Our target is a PqqD family protein from Enterobacterales: MNEKFFFISEDVKWKEVNESIIIDPDYALNSTAAFVFKRITDGLSNLQIADALSMEFDADISVITADLEDLLQDMQEEKIIKEATQRN

We start from this 65-residue minibinder: EEEEERRRRWRRRWIVRFRGGEVVSVVGEEEEGEEELLLFTLIYRLFLETKDLDAAIAIALAALQ

Folding the sequences together gives this model.
Amino acid sequence: MNEKFFFISEDVKWKEVNESIIIDPDYALNSTAAFVFKRITDGLSNLQIADALSMEFDADISVITADLEDLLQDMQEEKIIKEATQRN
Amino acid sequence: EEEEERRRRWRRRWIVRFRGGEVVSVVGEEEEGEEELLLFTLIYRLFLETKDLDAAIAIALAALQ
């Protein structure tokens, strides 16, 4: 898995609700996705997020890595996040 | 040797999309009976009625606590 950085899209508005995140008004992130989203706002890379997930959740790093890649791709496709390769 | 902290159960249902006051899709695999889905559904329905997301959140949390 190659290291990548992401950021929240400028037109995305969100609020934290308990351990979840509501993205105004079309989406809700469960506690797992919200954990990932919060780490993105903190500037962590995909590799750092996978490590944090393995410490927090009861799954193997291989399972977490695969699921994280899918989640990040889904968030990009929904225009929630962008990969930080837009800038030189 | 002891775990420093119990790790949380890995859950798959990650992104829920809403339209017309109903869940239209869940990205990731769905797990039945999640309290989060109930909360999300209630927030979205209240938002459609009030047009105020902050109010919808506050009312939903009060109703489910």

None of these binders has been made or assayed, so every structure and binding effect here is a prediction.

Let's walk across the site. The binder's first strand pairs with the target strand at D26 and A28. The loop leading into it lies against the target's helices, near T32, I64 and D67. The binder's two helices cover a neighboring surface that includes target K15, I22 and P25. We compare each mutant with the baseline, the best design so far, and carry mutations forward only when they improve on it.

We begin in the first helix with Y44F, which leaves predicted binding about the same. Tyrosine touches target P25, while phenylalanine also reaches I22, D26 and Y27. Meanwhile, binder W14 loses contact with target T32, which may offset the broader fit.

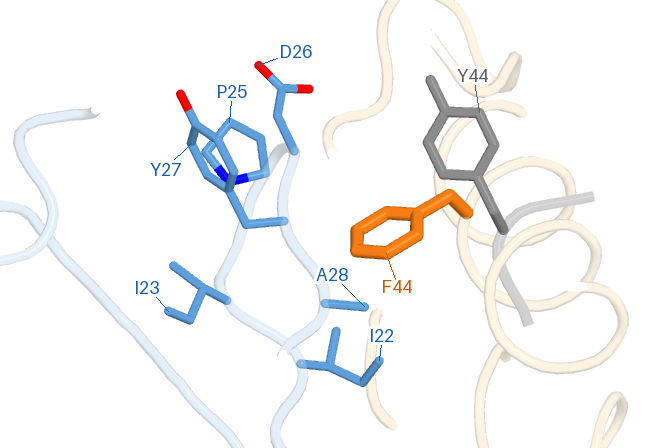
Y44F near target I22, P25, D26 and Y27, with the old side chain gray, the new one orange and target residues blue. Each close-up shows one of several predicted models, with close polar atoms joined by dashes; the text goes by what most predictions agree on, which may be fewer bonds.

L53I, in the second helix, comes out level in the prediction. Leucine meets target K15, I22 and D24, whereas isoleucine keeps only K15. Those other contacts apparently contribute little.

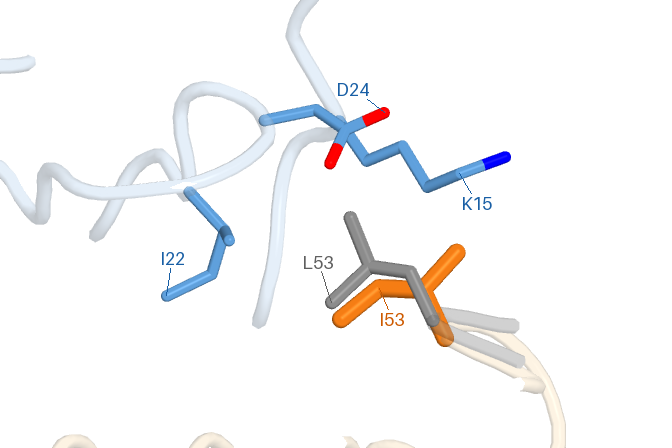
L53I beside target K15, I22 and D24.

On the first strand, R17N makes no real difference to the calculation. Asparagine still rests against target Y27 but gives up arginine's salt bridge to E78, and binder W14 gains contact with target N30. The salt bridge seems dispensable.

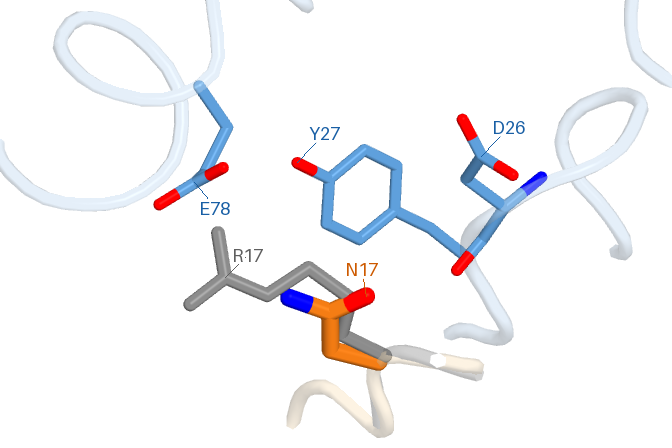
R17N with target D26, Y27 and E78.

Next door, V16Y is predicted to bind better and becomes the baseline. Both residues make the same backbone hydrogen bond with target A28. What changes is binder Y44, which now touches target I22 and D26 and bonds to the I23 backbone. The new ring may therefore act indirectly, by helping to position the helix.

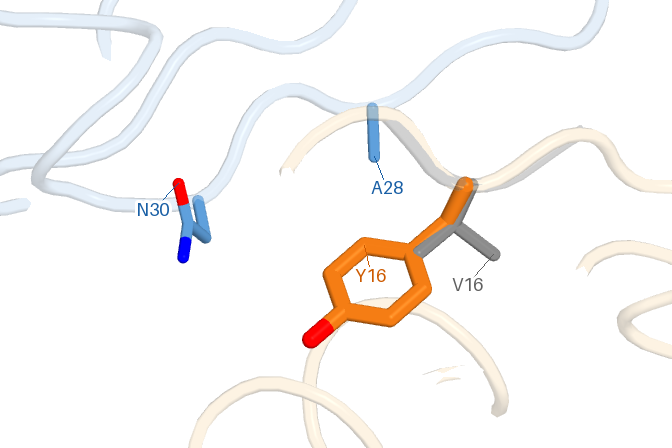
V16Y near target A28 and N30.

F40Q, in the first helix, is expected to be a weaker binder. Phenylalanine covers target S20, I22, A28, L29 and N30. With glutamine, the complex is too uncertain to read contacts from, though a polar amide plausibly suits this partly hydrophobic patch poorly.

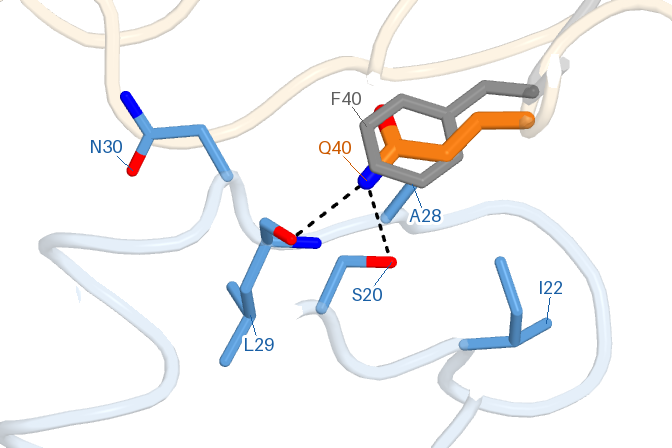
F40Q with target S20, I22, A28, L29 and N30.

The pair R17L/F47R ties with the baseline in the prediction. Leucine keeps target Y27 and adds D26, while the new arginine keeps target P25 and forms a salt bridge with D24. Binder R8 loses its hydrogen bond to target S31. An added charge pair, then, need not bring a net gain.

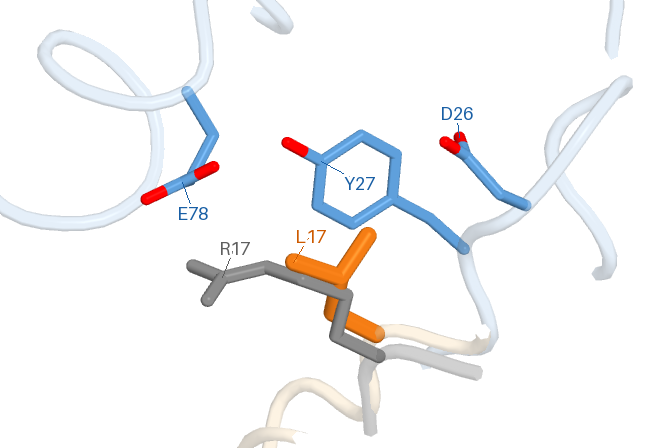
R17L beside target D26, Y27 and E78.

The calculation disfavors R8M/I15Y/F18N. In the loop, methionine retains target F57 but loses arginine's salt bridge to E19 and its hydrogen bonds with S31, E56 and D58. On the strand, Y15 trades target M75 for E78, and N18 adds a bond to the target's P25 backbone. Binder E36 and F40 also lose contacts. The broken polar network is a plausible cause, but we cannot separate the mutations.

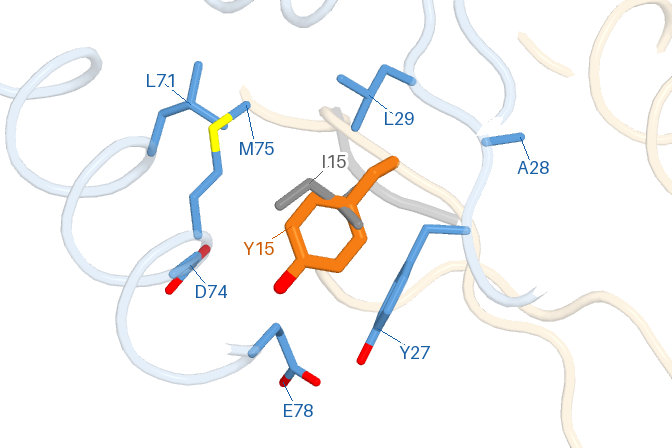
I15Y among target Y27, L29, D74, M75 and E78.

R7W/W14Y/Y44I is predicted to bind about as well as the baseline. W7 gives up arginine's hold around target S54 and F57, Y14 leaves the target helices for N30, and I44 keeps only P25. Binder R12 gains a backbone bond to target N30, and R13 reaches target L71, so the loop may compensate by rearranging.

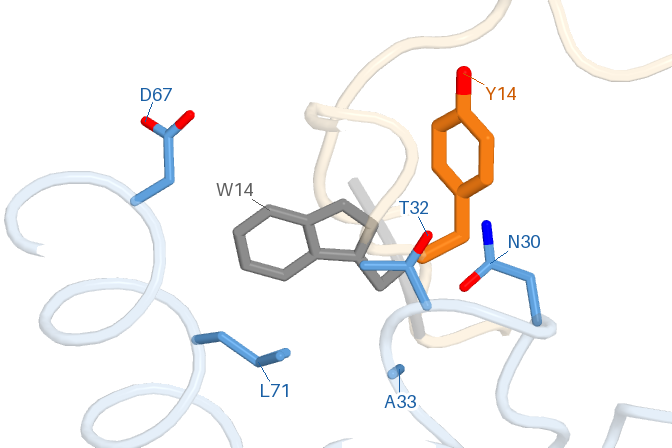
W14Y near target N30, T32, A33, D67 and L71.

Back on the strand, Y16T comes out behind in the prediction. The backbone bond with target A28 survives, but binder Y44 loses target I22, and binder R8 and E36 lose bonds to target S31. Threonine and valine are both small and branched, and both trail tyrosine, suggesting that the ring supports the surrounding interface.

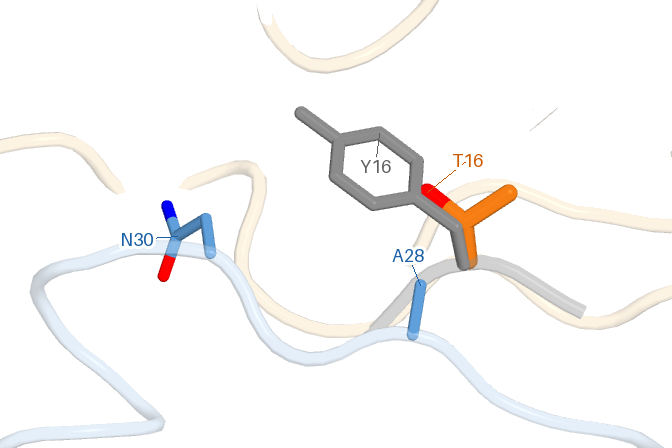
Y16T with target A28 and N30.

Across the helices, I43Y/L53P/D54E is predicted to bind worse. Y43 keeps target I22 and adds a hydrogen bond to D24, and E54 preserves the salt bridge to target K15. P53, however, loses target I22 and only grazes D24. Proline lacks a backbone hydrogen-bond donor and may disturb its helix, although this mutant doesn't isolate that effect.

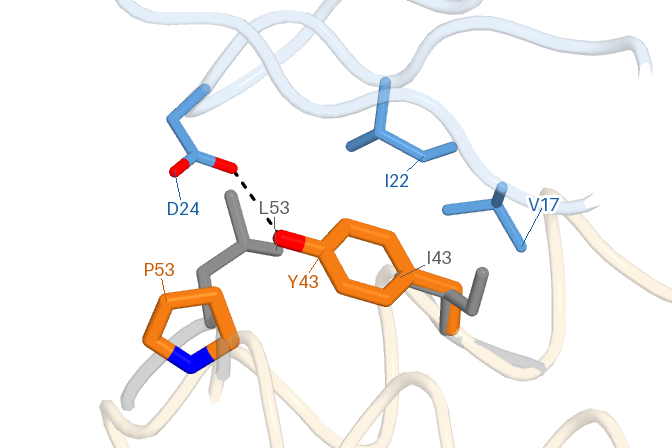
I43Y/L53P near target V17, I22 and D24.

R13M/W14H/Y44F is favored by the calculation, and we keep all three mutations. R13 has no stable partner, but methionine settles among target T32, A33, V36, L53, D67, L68 and L71. Its flexible, nonpolar chain seems well suited to this largely hydrophobic pocket. H14 lies against target N30, vacating surface that tryptophan covered, while F44 keeps tyrosine's packing without its hydrogen bonds. Y44F alone was neutral earlier, so the loop pair is the likelier source of the gain.

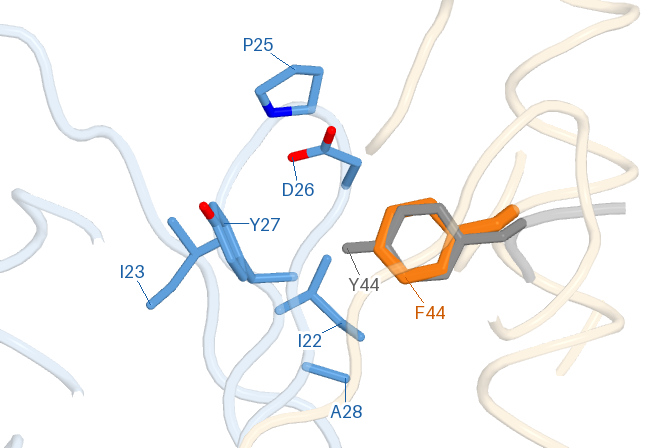
Y44F beside target I22, P25, D26 and Y27.

With W10F/R17H, the design is expected to be a stronger binder, and the baseline moves again. In the loop, phenylalanine holds tryptophan's contacts with target F57, A59, V63, I64 and D67, and adds T32. On the strand, histidine stays against target Y27 and gains a hydrogen bond to D26. Either mutation, or both, could be responsible.

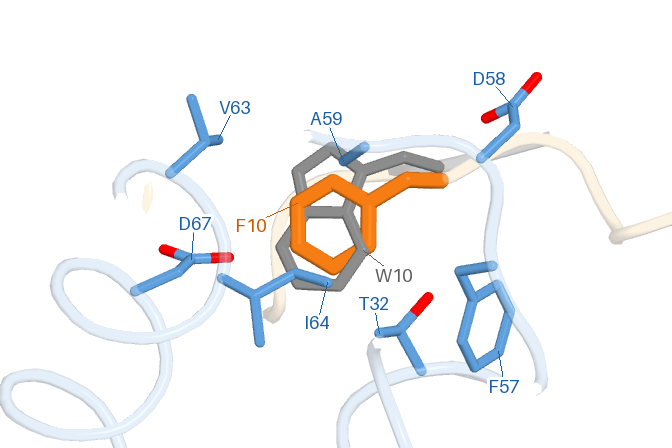
W10F among target T32, F57, A59, V63, I64 and D67.

On this baseline, F40Q falls far behind in the prediction. Glutamine still touches target I22 and A28 and bonds to the L29 backbone, but loses S20. Binder R7 also loses its bond to target S54. A new hydrogen bond apparently cannot replace the broad, nonpolar face of the ring.

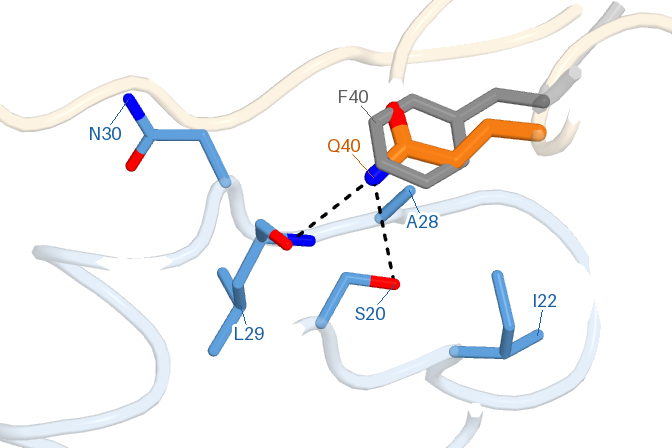
F40Q against target S20, I22, A28 and L29.

H17R/G33D/F40Q is predicted to bind worse. Arginine exchanges target D26 for the E78 salt bridge, and loop position 33 makes no lasting contact either way. Q40 bonds to target S20 and the L29 backbone but leaves I22. This fits the cost of removing F40, though the other mutations may contribute.

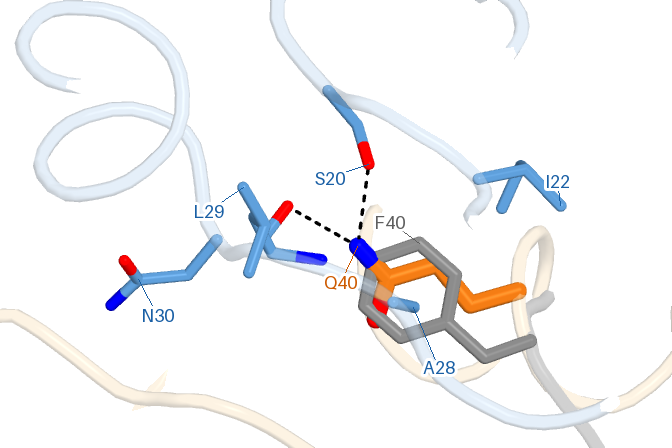
F40Q near target S20, I22, A28 and L29.

E30G, in a binder loop, comes out ahead in the prediction and joins the baseline. Neither residue has a persistent contact with the target, although binder H14 gains a hydrogen bond to target N30. Glycine's flexibility might help the binder settle, but direct contacts don't explain the result.

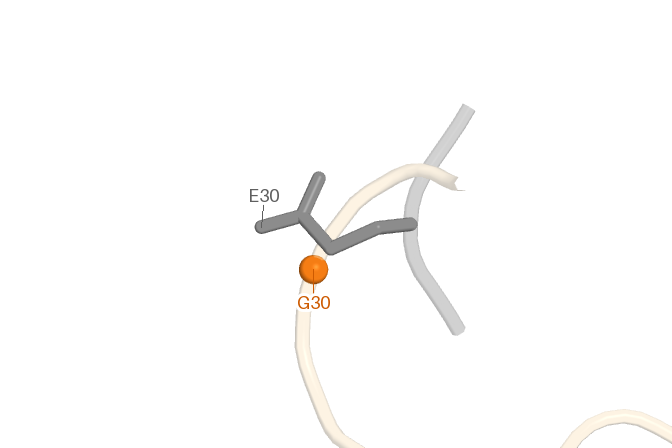
E30G, with no target residue close enough to be drawn.

The calculation strongly disfavors H14W/F44Y, which restores two starting residues. Tryptophan keeps the backbone bonds to target N30 but lacks histidine's side-chain bond. Tyrosine merely brushes target P25 and D26, losing I22 and Y27. Perhaps tryptophan fits less well now that binder M13 occupies its former surface, but either mutation could carry the penalty.

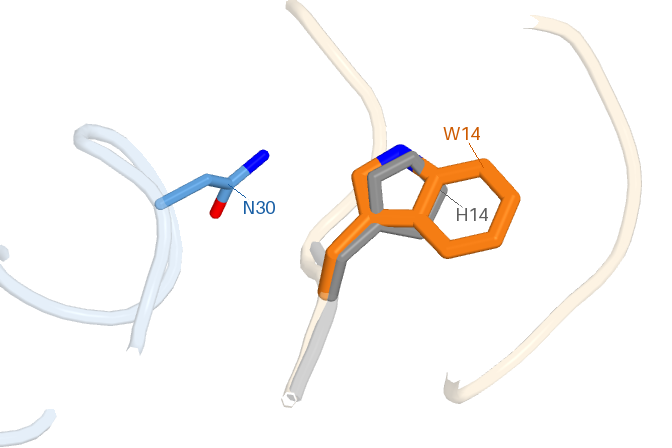
H14W beside target N30.

H14W/F40E is expected to be a much weaker binder. Histidine's side-chain bond to target N30 disappears again, and glutamate bonds to target S20 while losing I22. Placing a charge on that partly nonpolar patch is probably costly, and a new bond from binder E35 to target N30 doesn't rescue the mutant.

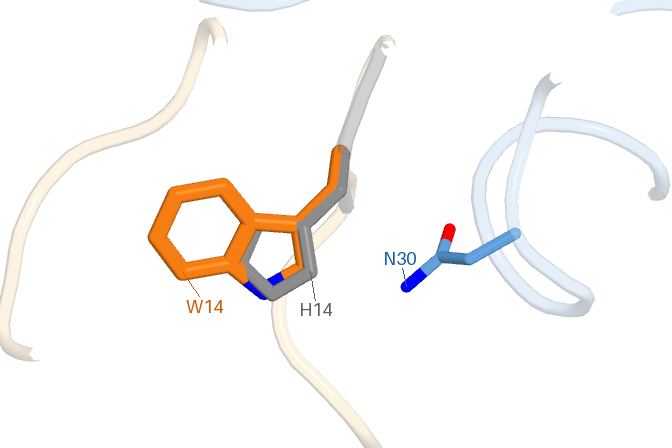
H14W with target N30.

R12E/E36K reverses two charges and is predicted to bind far worse. In the loop, R12 forms a salt bridge with target D67, which glutamate loses and may turn into repulsion. In the first helix, lysine bonds to target S20, abandoning glutamate's contacts with N30 and the S31 backbone. Both losses may matter.

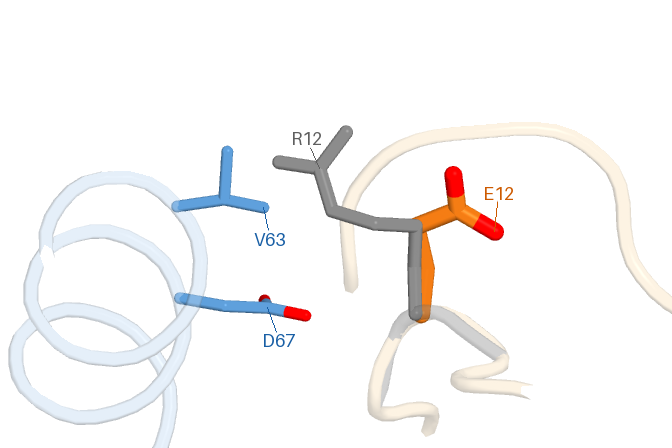
R12E near target V63 and D67.

Our best design thus carries W10F/R13M/W14H/V16Y/R17H/E30G/Y44F. Its interface is modelled with confidence, and it is predicted to bind far better than the start.

Here is its sequence: EEEEERRRRFRRMHIYHFRGGEVVSVVGEGEEGEEELLLFTLIFRLFLETKDLDAAIAIALAALQ

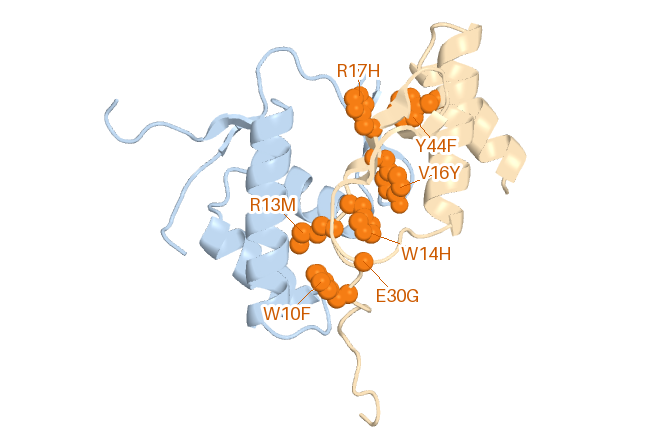
The final complex, with the target pale blue, the binder pale orange and side chains that differ from the start as orange spheres.

So what does this target want? Against its helices, the predictions favor hydrophobic side chains on the binder's loop, with F10 near target F57 and I64, and M13 in the pocket by target V36 and L71. Around them they favor polar partners: binder R8 for target E19 and E56, R12 for D67, H14 for N30, and E36 for the S31 backbone. These preferences come from combined mutations, so individual credit is uncertain.

Along the target strand, the predictions favor backbone pairing, with tyrosine at binder position 16, while position 17 accepts several side chains. The clearest preference is for binder F40 over target I22 and A28, accompanied in the best design by F44 over P25 and Y27. Away from the interface, glycine is favored over glutamate at binder position 30.

The calculations argue against a polar residue at binder position 40 or a small, branched one at 16. More tentatively, they argue against removing R8, putting proline at 53, reversing the charges at 12 and 36, or restoring W14 once M13 is in place.